Engineer: The most distinctive residue of this site is a loop cysteine, the first in a Cys-x-x-Cys motif. It belongs to our target, an HMA domain-containing protein from Brachyspira.

Target sequence: MKNVTIKIKGMGCQNCVKAVTEELSALDGVSKVNVSLENACAEVEYDESKVSTDKMLDTIKELEYEPSL

Starting antibody Fv, numbered sequentially along each chain: VH: EVQLVESGGDLVKPGGSLKLSCAASGFTVSTGPMSWVRQTPDKRLEWVATILKSGSAKYYPDTVKGRFTISRDNAKNTLYLQMSSLKSEDTAMYYCTRREKIDKEVLYVEEYWGQGTSVTVSS VL: NIMMTQSPSSLAVSAGEKVTMNCKSSQSLYNEEYQRNYLAWYQQKPGQSPKLLIYWESDRLSGVPDRFTGSGSGTDFTLTISSVQTEDLAVYYCHQNLDKIILTFGGGTKLEIK

A model of the two together, with the target as the first chain:
């Protein structure tokens, strides 16, 4: 299990937090997601053999936000 | 060119069911969020449902939750709205919508709308 | 949820007159990182679907005439039409883009030409 912090530009509401949380949690290999509106980031615990950080970034981009590591 | 064509609107009695369709061209329905928005007779625009790219994440307001289901068929490039337990307040023009990114912008703001399909719920 | 309130609900003017309509959001639409407001304006002409006019509060979509001006900050926004034309007869809606899931619109301002 690894941990990553993903910076997220463009979030500004609790539904934004909910959507990012749900879409990242749906990825196979993601075990824990903590999205912070105040810190503009997502903290993700994951199995690196099942999911990549690039997949996480792509997931957030498709929600119309700008992620970075 | 993005095109959205809604169909399946009809006159139904309270308690009835309808399935609305939204045929898409110029983009693939599975590549991003899509929504249903309805316009009531007083011209208010009311959000009805959103489906995310994963297809398992679906969102509804409390007014329709449990009665309406958004779905899509990727092979037919079509979005659906299954409506049940219809009420008179569900009377509206129903639009499907898709946001697109404006060229060279980071913002998805251009909401493409179909022509709408009319649903009337009346005794 | 972000609530959007528009005023007035309707207004009527003569062609060539200036009109101003207002929109309030229940929370700030300002994003510090982009230094922009997540506010859009839509126009719906009779028998048509809504069409985007203004995004990022004040940026006109390509092809939108200069007479349409968006302004405001945070929670208070204005659409101004400097010299109304007969083809501007429509309902105008403000729309927030901060929430990517829930599409919320103002109640609309109906513009009529005397």
């Amino acid at each position: 299990m690894k941990n990553v912090t993903i910076k997220i530009k463009g979030m500004g509401c609790q539904n934004c937090v909910k959507a990012v949380t749900e879409e990242l949690s749906a990825l196979d290999g993601v075990s824990k997601v903590n999205v912070s509106l105040e810190n503009a980031c997502a903290e993700v615990e994951y199995d690196e053999s099942k999911v990549s950080t690039d997949k996480m970034l792509d997931t957030i981009k498709e929600l119309e936000y700008e992620p970075s590591l | 060119e993005v095109q959205l064509v809604e169909s399946g609107g009809d006159l139904v009695k309270p308690g009835g069911s309808l399935k609305l369709s939204c045929a898409a061209s110029g983009f693939t329905v599975s590549t991003g969020p899509m929504s249903w928005v309805r316009q009531t007779p007083d011209k208010r625009l009311e959000w009805v449902a959103t489906i995310l790219k994963s297809g398992s994440a679906k969102y509804y307001p409390d007014t329709v939750k449990g009665r309406f289901t958004i779905s899509r068929d990727n092979a037919k490039n079509t979005l659906y709205l299954q409506m049940s337990s219809l009420k008179s307040e569900d009377t509206a023009m129903y639009y499907c919508t898709r946001r697109e990114k404006i060229d060279k912008e980071v913002l998805y703001v251009e909401e493409y709308w179909g022509q709408g399909t009319s649903v009337t719920v009346s005794s | 949820n972000i609530m959007m309130t528009q005023s007035p609900s309707s207004l009527a003017v003569s062609a060539g007159e200036k009109v101003t309509m207002n929109c309030k959001s229940s929370q700030s639409l300002y994003n510090e990182e982009y230094q922009r407001n997540y506010l859009a304006w839509y126009q719906q002409k009779p028998g048509q679907s809504p069409k985007l006019l203004i995004y990022w509060e004040s940026d006109r979509l390509s092809g939108v005439p200069d007479r349409f001006t968006g302004s405001g900050s945070g929670t208070d926004f204005t659409l101004t039409i400097s010299s109304v034309q007969t083809e501007d007869l429509a309902v105008y809606y403000c729309h927030q883009n901060l929430d990517k899931i829930i599409l919320t619109f103002g109640g609309g301002t109906k513009l009529e030409i005397k």

Analyst: That is Cys13. Antibody residues carry a VH or VL label, and the rest are the target's. Every structure and binding effect here is a model's reasonable guess, not a measurement.

Engineer: Is VH R99H with VL I102N bad news for binding?

Analyst: Neither good nor bad, as predicted, so the starting design remains the current lead. In CDR-H3, VH Arg99 forms a salt bridge with Glu64, and histidine substitutes a hydrogen bond, which may suffice. VL residue 102 only grazes Asn15 either way.

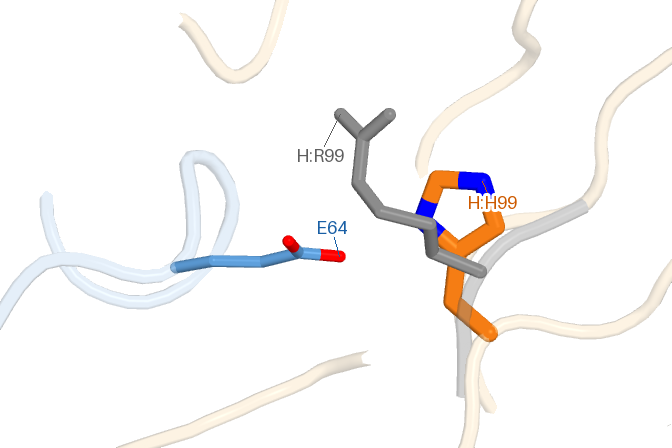
VH R99H beside Glu64, with the old side chain gray, the new one orange and target residues blue. Here and below, any dashes link polar atoms that lie close in one sampled model; the text follows the consensus of the predictions, so the two can differ.

Engineer: Does VH Y59I with VL Y34D improve recognition?

Analyst: No, predicted recognition worsens greatly. In CDR-L1, VL Tyr34 rests against Lys9 and Gly10 and hydrogen-bonds to Glu66. Aspartate does none of this, plausibly being too short and repelled by Glu66. VH residue 59 has no stable contact before or after, but may share the blame.

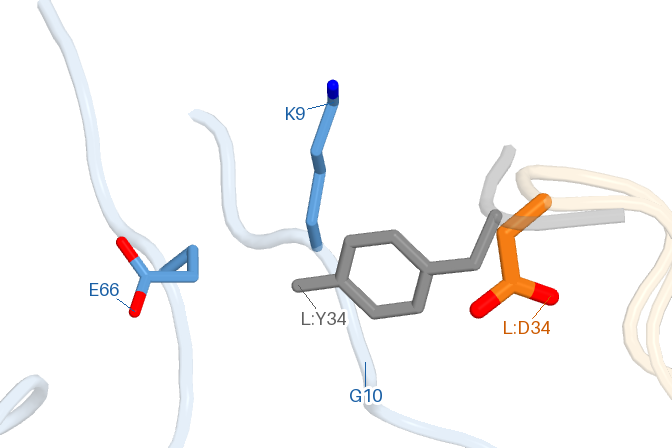
VL Y34D with Lys9, Gly10 and Glu66.

Engineer: Does VH P33M weaken or strengthen binding?

Analyst: It strengthens predicted binding and becomes the current lead. This CDR-H1 proline hardly reaches Glu64, whereas the longer, flexible methionine lies against it. The backbones of VH Lys53 and VH Ser54 also gain hydrogen bonds to Glu62, suggesting a snugger fit.

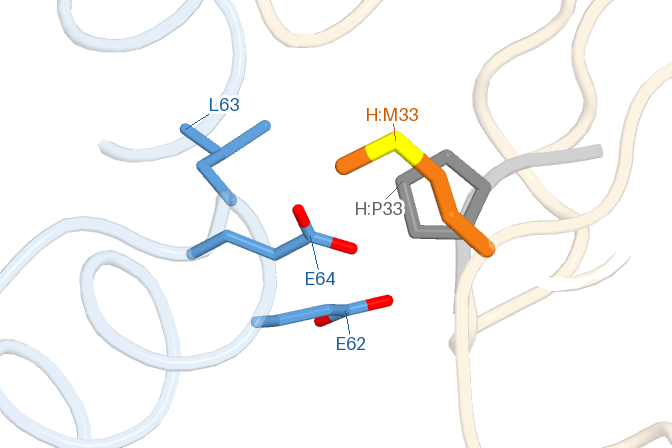
VH P33M with Glu62, Leu63 and Glu64.

Engineer: If we make VH R99V, do we lose affinity?

Analyst: Yes, predicted affinity falls sharply. Valine still touches Glu64 but offers its carboxylate neither a charge nor a hydrogen bond, which probably explains the loss. Those backbone bonds to Glu62 disappear too.

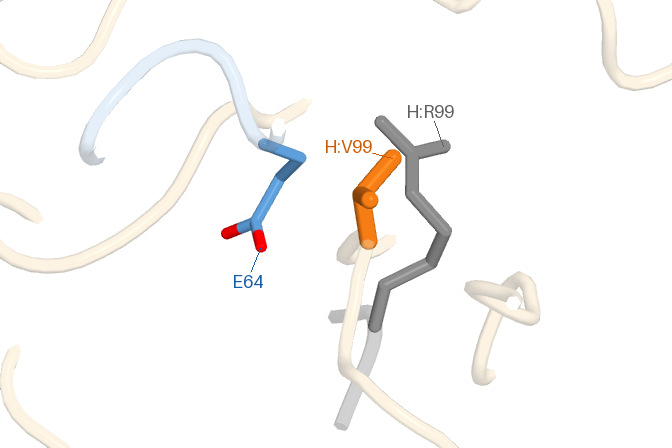
VH R99V beside Glu64.

Engineer: Is the VH Y59F, VL Y38H mutant a poorer binder than the current lead?

Analyst: Yes, it is predicted to be poorer. In the current lead, VH Tyr59 in CDR-H2 hydrogen-bonds to Glu22 and Glu23, and phenylalanine lacks the necessary hydroxyl. The shorter VL His38 loses tyrosine's bond to the Gly10 backbone. Either loss could be responsible.

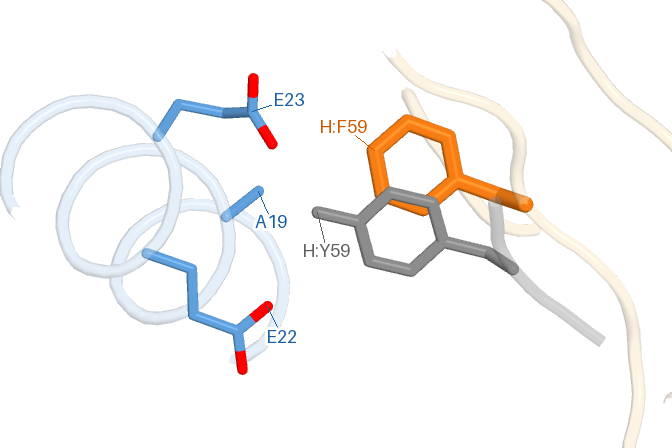
VH Y59F with Ala19, Glu22 and Glu23.

Engineer: Is VH Y108I predicted to strengthen or weaken binding?

Analyst: To weaken it. The CDR-H3 ring lies against Glu64, and isoleucine keeps no lasting contact. Neighboring residues move onto the target while VH Tyr59 loses its bond to Glu23, so the cost may come from the wider rearrangement.

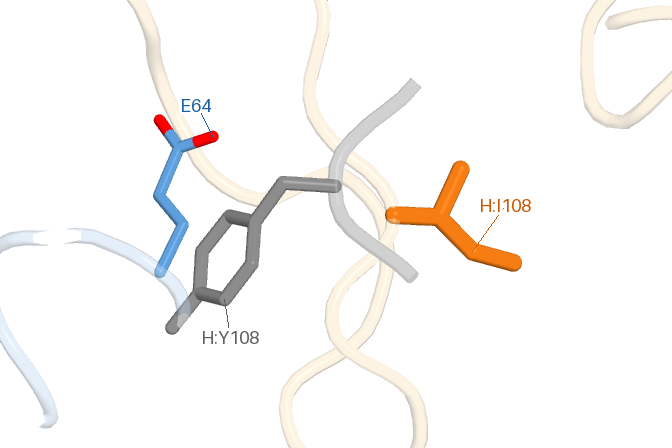
VH Y108I beside Glu64.

Engineer: Is VH K53G with VL L98I bad news?

Analyst: No, the prediction is good news, and both edits enter the current lead. VH Gly53 gives up lysine's packing against Glu62 but keeps the backbone hydrogen bond. In CDR-L3, VL Ile98 touches Gly12 but lets go of Cys13. Elsewhere, VL Asn31 gains a bond to the Met11 backbone while other bonds vanish. The contacts don't clearly explain the gain or credit either edit.

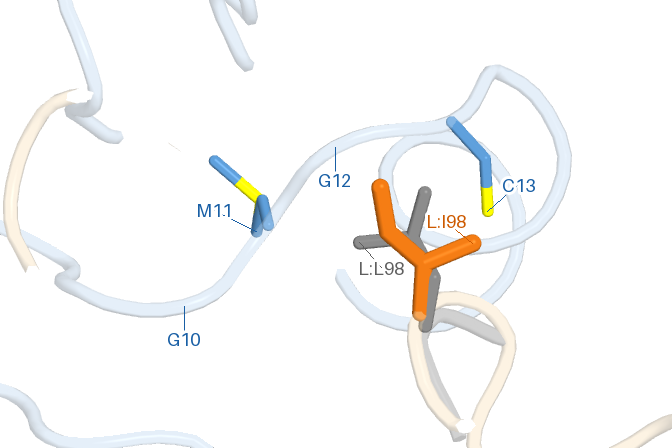
VL L98I with Gly10, Met11, Gly12 and Cys13.

Engineer: Does VL E33S improve recognition?

Analyst: No, predicted recognition is essentially unaffected, and the edit is left out. Glutamate and serine both sit against Lys9, so a negative charge seems unnecessary at this CDR-L1 position.

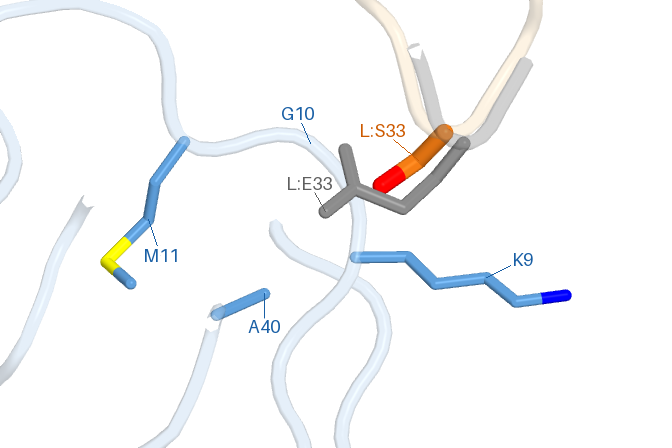
VL E33S with Lys9, Gly10, Met11 and Ala40.

Engineer: Does VH L52F/S56T weaken or strengthen binding?

Analyst: It greatly weakens predicted binding. In CDR-H2, VH Leu52 nestles among Glu23, Glu62 and Leu63, while phenylalanine touches only Leu63. A rigid ring may fit poorly there. VH residue 56 stays at the fringe, though its share isn't isolated.

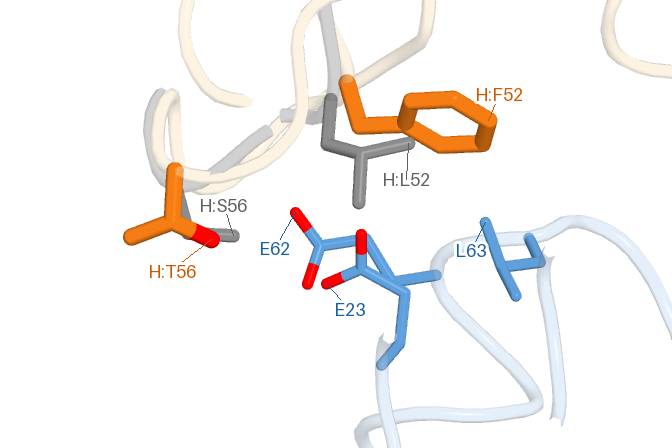
VH L52F/S56T with Glu23, Glu62 and Leu63.

Engineer: If we make VH D103T, do we lose affinity?

Analyst: No, predicted affinity is kept, and the current lead stands. Neither side chain holds a contact at this CDR-H3 position. VH Val106 leaves Glu66 and VH Tyr108 leaves Glu64 without evident cost, so those contacts look dispensable.

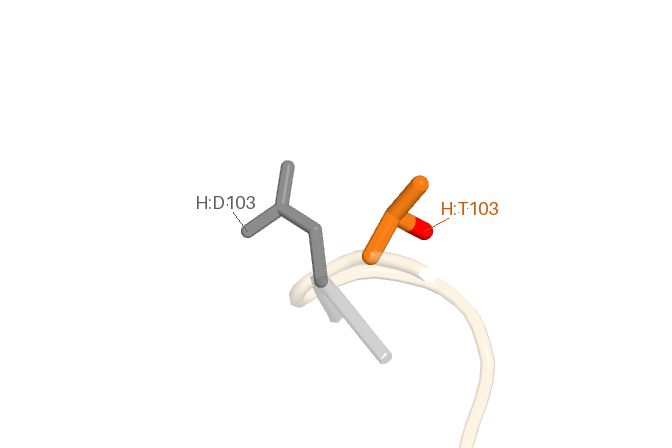
VH D103T, with no target residue close enough to draw.

Engineer: Is the VH G53A/Y59L mutant a poorer binder than the current lead?

Analyst: Yes, far poorer in the prediction. VH Ala53 touches Glu62 but loses the backbone hydrogen bond, and VH Leu59 cannot replace tyrosine's bond to Glu23. Both losses could matter. Lysine at VH position 53 can make that backbone bond, so bulk alone is an unlikely explanation.

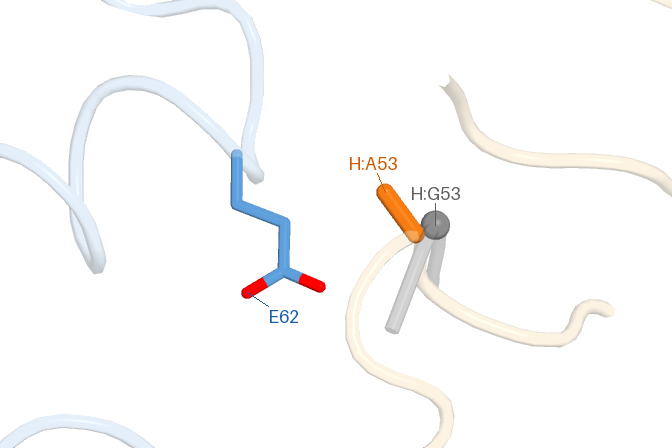
VH G53A beside Glu62.

Engineer: Is VH L52S/S56Y predicted to strengthen or weaken binding?

Analyst: To weaken it greatly. VH Ser52 loses all of leucine's packing, and VH Gly53 loses its bond to Glu62. VH Tyr56 reaches Ala26, apparently without compensating. Serine may be too small where phenylalanine is awkward, though both come with a second edit.

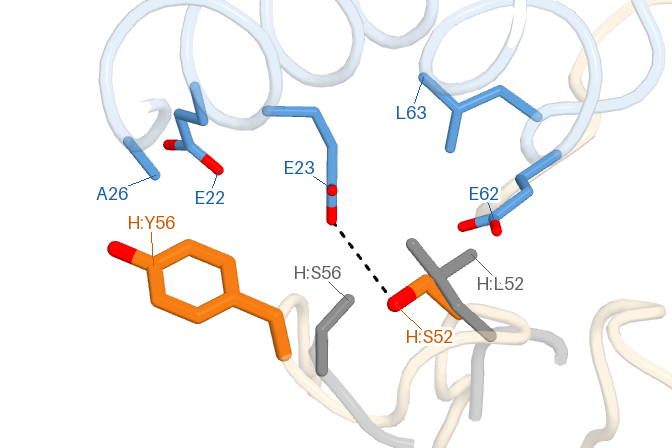
VH L52S/S56Y with Glu22, Glu23, Ala26, Glu62 and Leu63.

Engineer: Is VH D103T with VL N31L bad news?

Analyst: No, it is predicted good news, and both edits join the current lead. VH Thr103 again makes no contact and is neutral alone, which points to the CDR-L1 edit. VL Leu31 trades asparagine's bond to the Met11 backbone for packing against Gly10. Glycine leaves its backbone exposed, which may suit a nonpolar side chain lying across it.

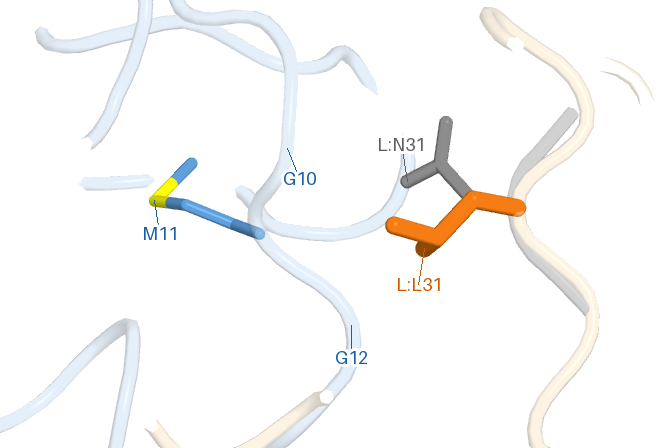
VL N31L with Gly10, Met11 and Gly12.

Engineer: Does VH R99N with VL Q27L improve recognition?

Analyst: No, predicted recognition is much worse. VH Asn99 replaces the Glu64 salt bridge with packing and a neutral hydrogen bond. In CDR-L1, VL Leu27 loses glutamine's bond to the Gly12 backbone. Since histidine at VH position 99 is tolerated with a hydrogen bond, the missing salt bridge may not be the whole explanation.

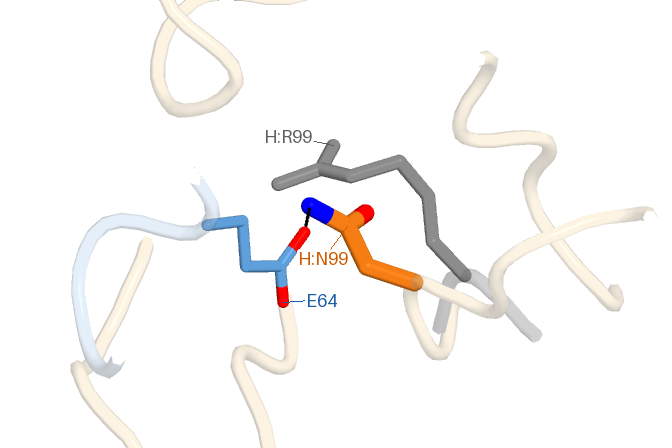
VH R99N beside Glu64.

Engineer: Does VL L31N/Y34D weaken or strengthen binding?

Analyst: It weakens predicted binding and is not kept. VL Asn31 merely brushes Gly10 and Met11, and VL Asp34 again loses tyrosine's contacts with Lys9, Gly10 and Glu66. Both edits uncover Gly10, so both probably contribute.

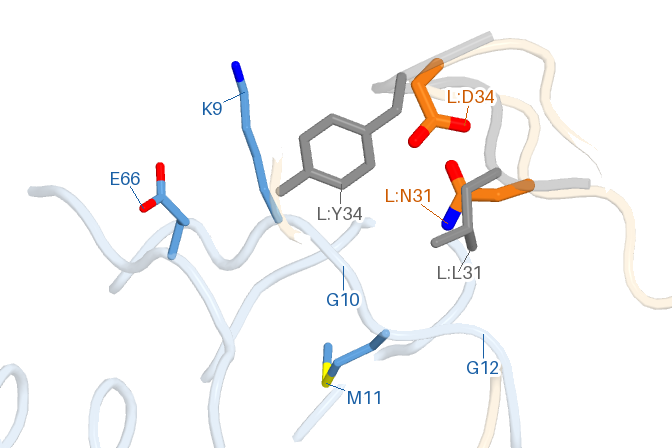
VL L31N/Y34D with Lys9, Gly10, Met11, Gly12 and Glu66.

Engineer: Which design is best overall?

Analyst: The one carrying VH P33M/K53G/D103T and VL N31L/L98I. It is predicted to bind far better than the start, with a confidently modelled interface.

Final sequences: VH: EVQLVESGGDLVKPGGSLKLSCAASGFTVSTGMMSWVRQTPDKRLEWVATILGSGSAKYYPDTVKGRFTISRDNAKNTLYLQMSSLKSEDTAMYYCTRREKITKEVLYVEEYWGQGTSVTVSS VL: NIMMTQSPSSLAVSAGEKVTMNCKSSQSLYLEEYQRNYLAWYQQKPGQSPKLLIYWESDRLSGVPDRFTGSGSGTDFTLTISSVQTEDLAVYYCHQNIDKIILTFGGGTKLEIK

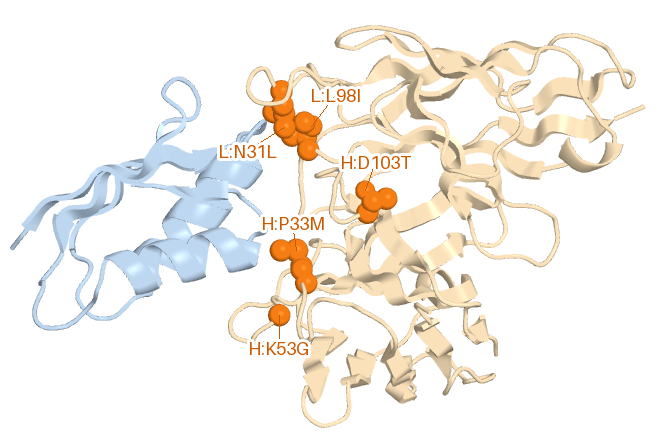
The final complex, with the target pale blue, the binder pale orange and side chains that differ from the start as orange spheres.

Engineer: So what does this target want from a binder?

Analyst: The predictions favor covering two patches. On the acidic one, VH Met33 lies against Leu63 and Glu64, and the medium-sized, aliphatic VH Leu52 fits among Glu23, Glu62 and Leu63. The carboxylates there suit hydrogen-bond donors: VH Arg99 for Glu64, with histidine tolerated, VH Tyr59 for Glu23, and VH Ser54 for Glu62.

Around the cysteine loop, they favor close packing with a few polar anchors. VL Leu31 and VL Tyr34 cover Gly10, the tyrosine also bonding to Glu66, and VL Gln27 bonds to the Gly12 backbone. VL Ile98 touches Gly12 and, in the final model, Cys13. VL Asp99 bonds to Asn15, and VL Lys100 lies against Glu64 and Tyr65.

The clearest edits to avoid are VH R99V and VH Y108I. Paired edits also argue, less directly, against aspartate at VL position 34, a ring or a tiny side chain at VH position 52, and removing the donors of VH Tyr59 or VL Gln27.